User: The target is trigger factor from Rhodobacterales.

Target sequence: MRVLTDFEGAWQFEREITHADGTVARARGMAQFTPDNDGLAYRETGEIDVNGQVLTFERAYQWQADLSVHFDDGRYFHAVPPNGGQATHFCDPDTYVVTYDFVGWPTWIAKWAVSGPKKDYVMQTRYSPVSA

Starting nanobody, numbered sequentially along the chain: EVQLVESGGGQVETGGSLRLSCQASGSTGGIYLTAWFRQRPGKEREFVATITRFGSSTTYGSSVKGRFTISRDNAKSTVYLQMNSLKPEDTAVYYCYALDHPFSSWGQGTQVTVSS

Model: All complexes here are computed models, and the binding outcomes drawn from them are predictions, not measurements.

User: What does Leu33→Val in the binder's CDR1 do?

Model: It is predicted to diminish binding sharply. Leucine rests against the target's Leu55 and Phe57, while the shorter valine reaches only Phe57, probably leaving this hydrophobic strand surface less well covered.

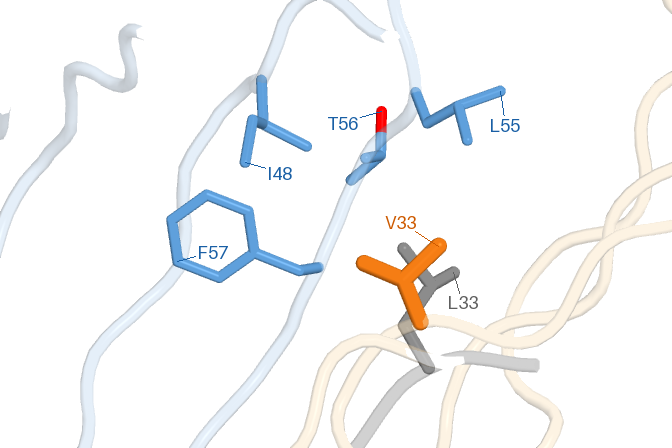
Leu33→Val near target Leu55 and Phe57, with the old side chain gray, the new one orange and target residues blue. The close-ups each come from a single predicted structure, whose polar contacts are dashed; a bond that most other predictions lack is treated as absent in the text.

User: And Thr28→Trp, in the same loop?

Model: This change is predicted to diminish binding greatly. Threonine touches target Cys91 and makes a backbone hydrogen bond with Arg75. Tryptophan holds no steady contact, which suggests it is too bulky to settle here.

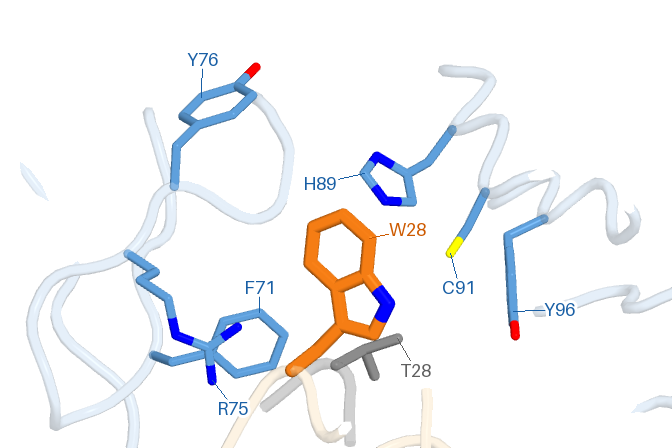
Thr28→Trp beside target Phe71, Arg75 and Cys91.

User: What about Arg53→Tyr in CDR2?

Model: Predicted binding stays about the same, so arginine remains. Its salt bridge with target Asp72 gives way to a hydrogen bond and packing with that residue, plus a backbone hydrogen bond with Glu58, apparently an even trade.

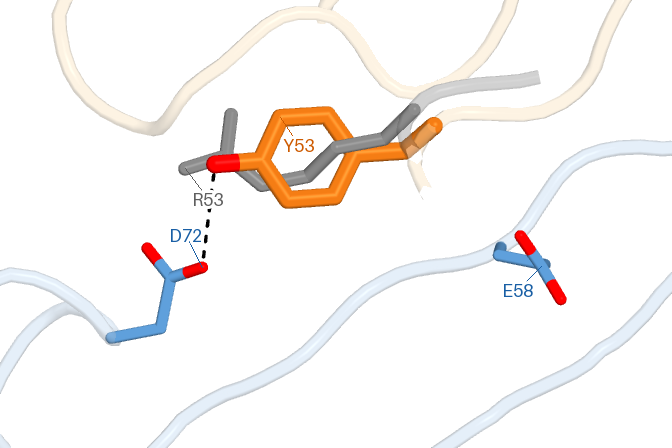
Arg53→Tyr with target Glu58 and Asp72.

User: How does Leu99→Trp in CDR3 fare?

Model: It leaves predicted binding essentially unchanged, and the starting design is still the incumbent. Tryptophan keeps leucine's contacts with target Ile48 and Phe57 and adds Arg15, Ile17 and Met123. Losses elsewhere, including binder Thr28's bond with target Arg75, may offset that gain.

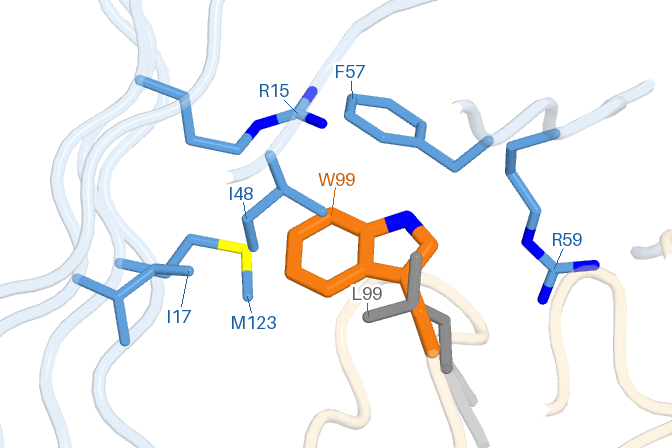
Leu99→Trp among target Ile17, Ile48, Phe57 and Met123.

User: What happens with His101→Phe, also in CDR3?

Model: This step is predicted to boost binding, and it becomes the incumbent. Histidine's hydrogen bond to target Tyr61 disappears, and phenylalanine lies against Arg15, Ile17, Ile48, Phe57 and Met123. Burying a nonpolar ring on this mostly hydrophobic surface plausibly outweighs the lost bond.

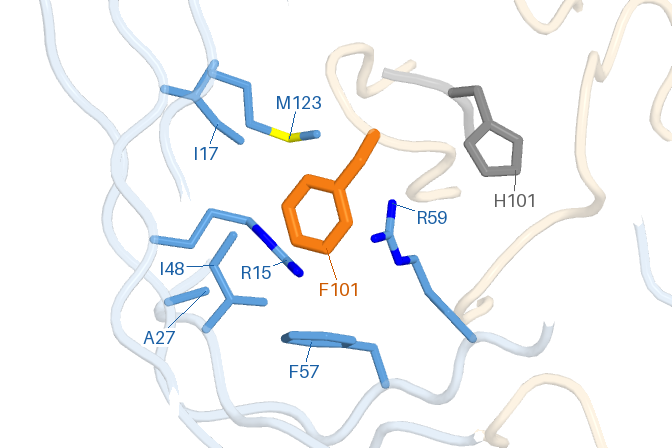
His101→Phe near target Ile17, Ile48 and Phe57, with the old binder laid onto the new pose.

User: With Phe101 in place, what does Gly29→Met in CDR1 do?

Model: It is predicted to diminish binding. Glycine only grazes target Phe71 and Arg75, whereas methionine engages Phe71, Phe77 and Tyr96. However, the binder's neighboring Thr28 loses its hold on target Phe71 and Arg75, so the added side chain may unsettle the loop.

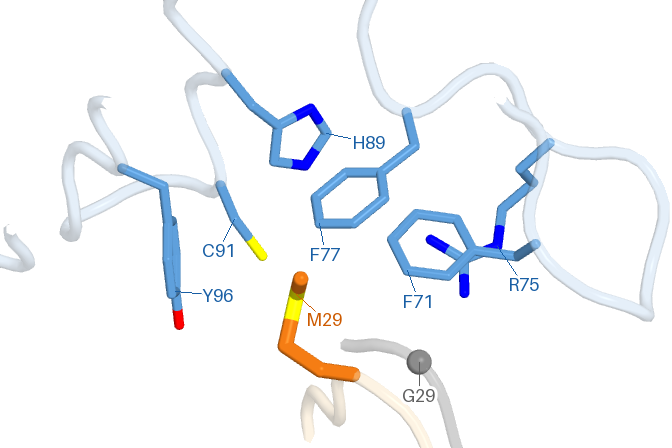
Gly29→Met beside target Phe71, Arg75, Phe77 and Tyr96.

User: And Ala35→Leu, at the end of CDR1?

Model: The prediction is for greatly diminished binding. Alanine just brushes target Leu55, and with leucine the binder cannot be placed reliably. Crowding is possible, but there are no dependable contacts to explain the result.

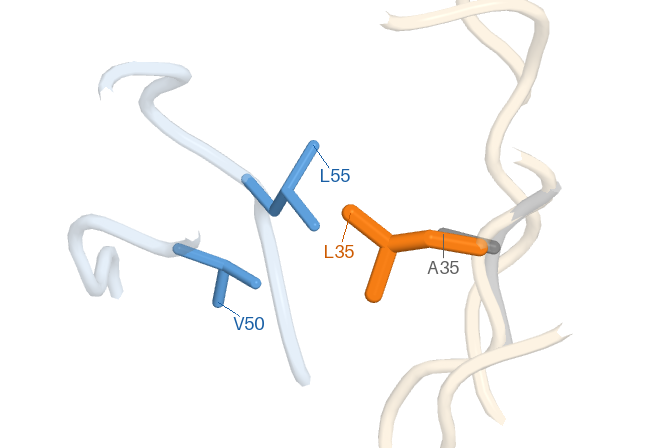
Ala35→Leu near target Val50 and Leu55, with the variant laid onto the earlier design's pose.

User: What comes of Pro102→Gly in CDR3?

Model: Glycine is predicted to boost binding and joins Phe101 in the incumbent. Proline's packing against target Val114, Tyr121 and Met123 is replaced by a backbone hydrogen bond with Tyr121. Binder Phe101 also leaves target Arg15, Ile17 and Ile48, and now sits among Phe77, Tyr96, Trp112, Val114, Tyr121 and Met123. A more flexible backbone may let the ring reach this aromatic pocket.

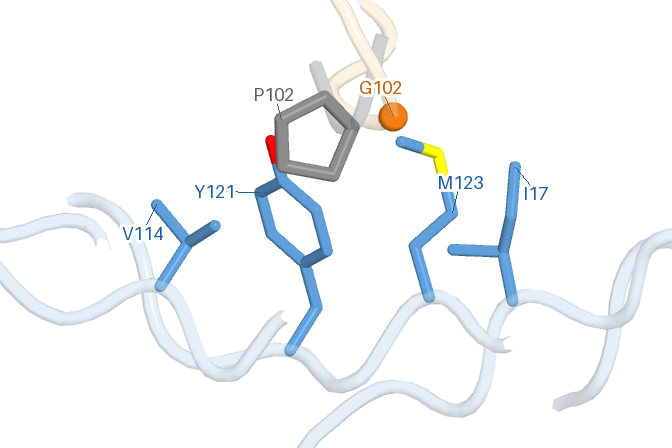
Pro102→Gly with target Val114, Tyr121 and Met123.

User: How does Leu99→Phe do on that incumbent?

Model: It is predicted to diminish binding. The ring keeps target Ile48 but swaps Phe57 for Val50. Binder Phe101 regains target Arg15 and Ile17, while binder Thr28 loses Phe71, Arg75 and Cys91, suggesting that extra bulk disturbs both loops.

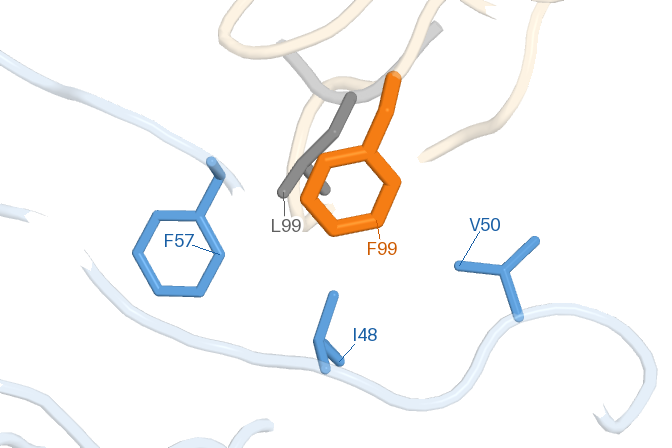
Leu99→Phe near target Ile48, Val50 and Phe57.

User: What about Phe101→Ile?

Model: Isoleucine is predicted to diminish binding severely. It makes a backbone hydrogen bond with target Tyr121 but gives up the ring's packing in the pocket around Tyr96 and Trp112. Hydrophobicity alone seems insufficient here.

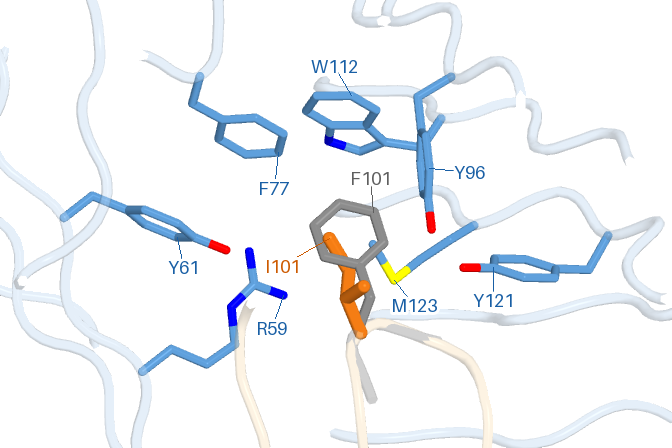
Phe101→Ile among target Phe77, Tyr96, Trp112 and Tyr121.

User: And Tyr97→Ile, at the base of CDR3?

Model: Predicted binding diminishes steeply. Tyrosine leans on target Val50, whereas isoleucine finds no lasting partner. The binder shifts, and its Thr28 loses target Phe71, Arg75 and Cys91, so tyrosine may help set the overall orientation.

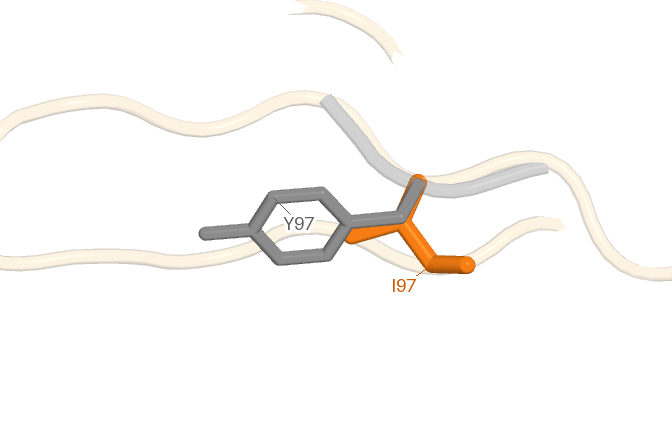
Tyr97→Ile with the old binder laid onto the new pose and no target residue close enough to draw.

User: What does Thr28→Val do?

Model: Binding is predicted to hold about level, and threonine stays. Valine loses the hydrogen bond to target Tyr96 and the contact with Phe71, but still touches Cys91 and Tyr96 and keeps the backbone bond with Arg75. Taken with the tryptophan result, this suggests compact shape matters more than the hydroxyl.

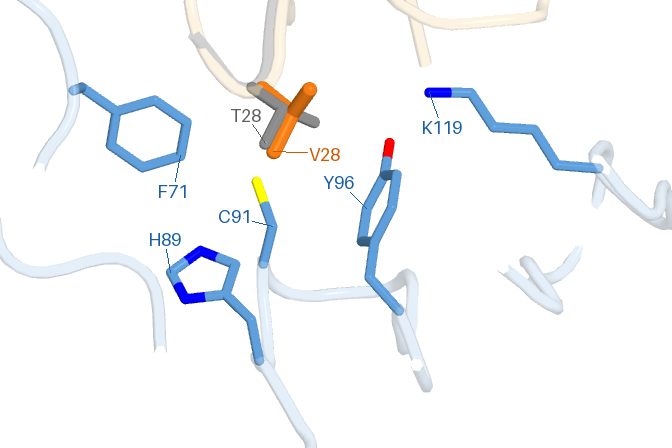
Thr28→Val beside target Phe71, Cys91 and Tyr96.

User: How does Leu99→Trp fare with Phe101 and Gly102 present?

Model: Here it is predicted to diminish binding greatly. Tryptophan reaches only target Ile48 and Phe57, as leucine already does, and binder Thr28 and Phe101 rearrange much as they do with Phe99. The change is neutral in the starting design, so the altered CDR3 seems less able to accommodate bulk.

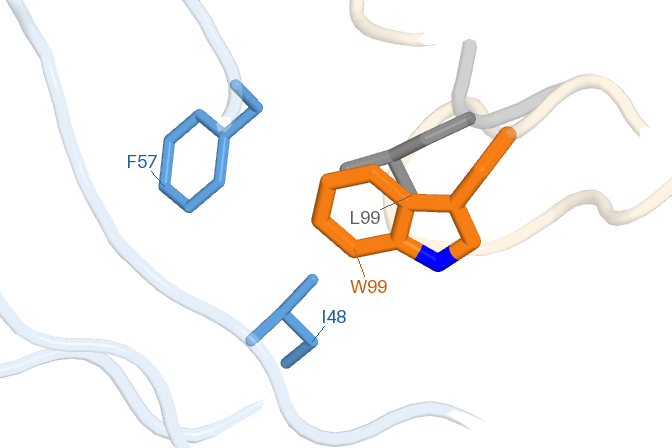
Leu99→Trp with target Ile48 and Phe57.

User: What happens with Tyr97→Ser?

Model: Serine is predicted to diminish binding sharply. The contact with target Val50 goes, the binder moves, and its Thr28 loses the same partners as with Ile97. A small side chain with a hydroxyl apparently cannot stand in for the ring.

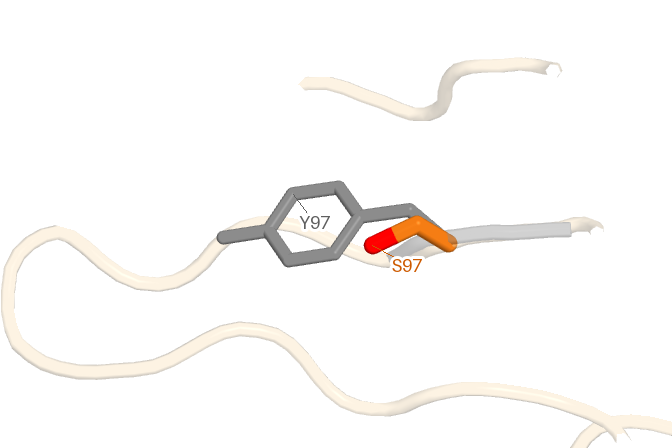
Tyr97→Ser with the old binder laid onto the new pose and no target residue within drawing range.

User: And Tyr97→His?

Model: This is also predicted to diminish binding greatly. No trustworthy placement emerges, so the fate of the contact with target Val50 is unclear. The changes at this position together suggest a need for tyrosine's large ring.

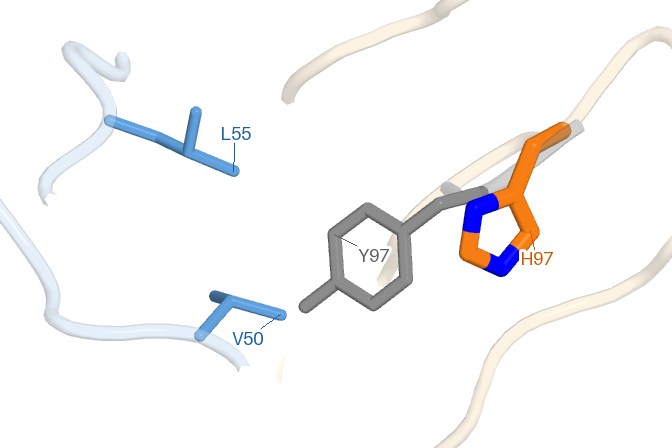
Tyr97→His near target Val50 and Leu55.

User: What about Thr50→Phe in CDR2?

Model: The models predict strongly diminished binding. Phenylalanine keeps threonine's contact with target Leu55 and adds Thr56, while binder Thr28 and Phe54 lose target Phe71 and Arg59, respectively. These modest differences do not readily explain so large a drop.

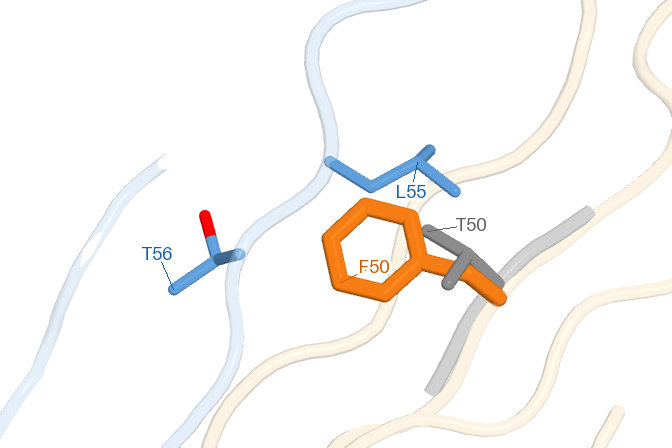
Thr50→Phe beside target Leu55 and Thr56.

User: How does Phe101→Val do?

Model: Valine is predicted to diminish binding severely. Like isoleucine, it makes a backbone hydrogen bond with target Tyr121 and loses the pocket contacts. Both branched side chains probably lack the reach and flat face of phenylalanine.

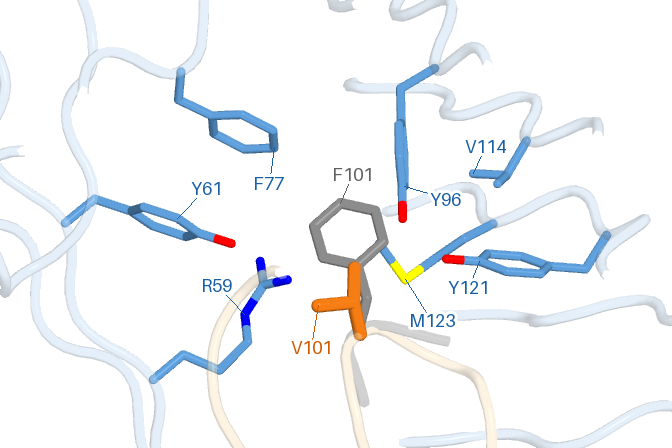
Phe101→Val among target Phe77, Tyr96, Val114 and Tyr121.

User: What does Tyr32→Asp in CDR1 do?

Model: It is predicted to boost binding and enters the incumbent. Tyrosine touches target Phe57 and Arg59 and hydrogen bonds to Arg59 and Tyr61. Aspartate keeps the backbone pairing with Glu58 and forms a salt bridge with Arg59, which also gains backbone hydrogen bonds with binder Thr28 and Gly30. This network around the positive charge seems to outweigh the losses, including binder Asp100's salt bridge with target Lys119.

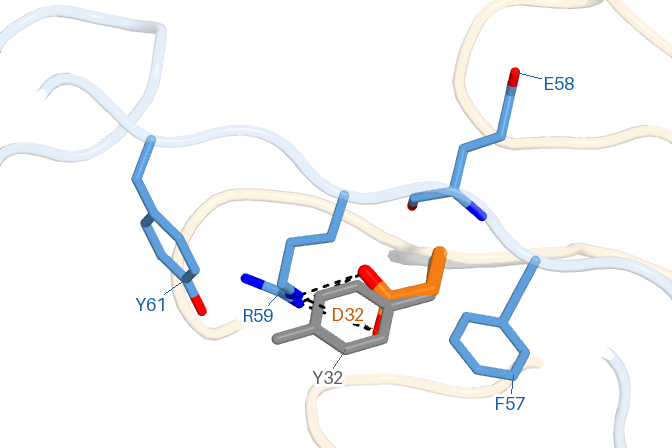
Tyr32→Asp with target Phe57, Glu58, Arg59 and Tyr61.

User: Which design comes out best overall?

Model: The one carrying Tyr32→Asp + His101→Phe + Pro102→Gly. Together these changes are predicted to boost binding greatly over the start, with a confidently modeled interface.

Final sequence: EVQLVESGGGQVETGGSLRLSCQASGSTGGIDLTAWFRQRPGKEREFVATITRFGSSTTYGSSVKGRFTISRDNAKSTVYLQMNSLKPEDTAVYYCYALDFGFSSWGQGTQVTVSS

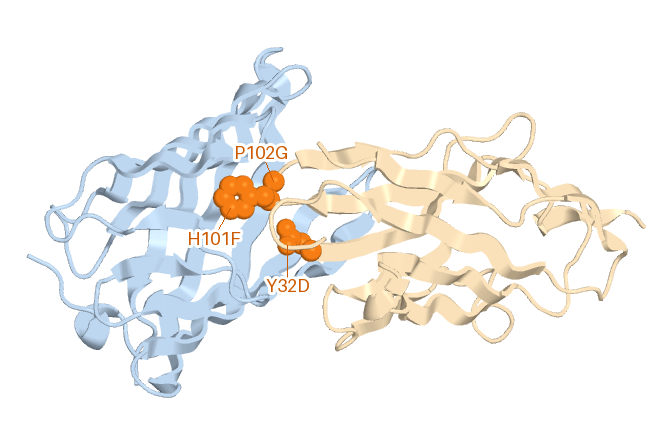
The whole final complex, with the target pale blue, the binder pale orange and the changed side chains as orange spheres.

User: What does this target want from a binder?

Model: The predictions favor an aromatic ring at binder position 101 for the target pocket around Phe77, Tyr96 and Trp112, a flexible glycine at 102, and an acidic side chain at 32 facing target Arg59.

They also favor keeping the target's hydrophobic patch of Ile48, Val50, Leu55 and Phe57 covered by binder Leu33, Tyr97 and Leu99. The framework's Phe37, Phe47 and Trp106 add to that cover, and CDR2's Thr52, Phe54 and Ser56 hydrogen bond with target Glu58, although no step tests these residues. Binder position 28 suits a compact threonine or valine, and 53 accepts arginine or tyrosine.

The changes to avoid are smaller side chains at binder positions 33, 97 and 101, and added bulk at 28, 29, 35, 50 or, once CDR3 carries Phe101 and Gly102, at 99. A larger residue can gain local contacts and still diminish predicted binding, so each change needs judging across the whole interface.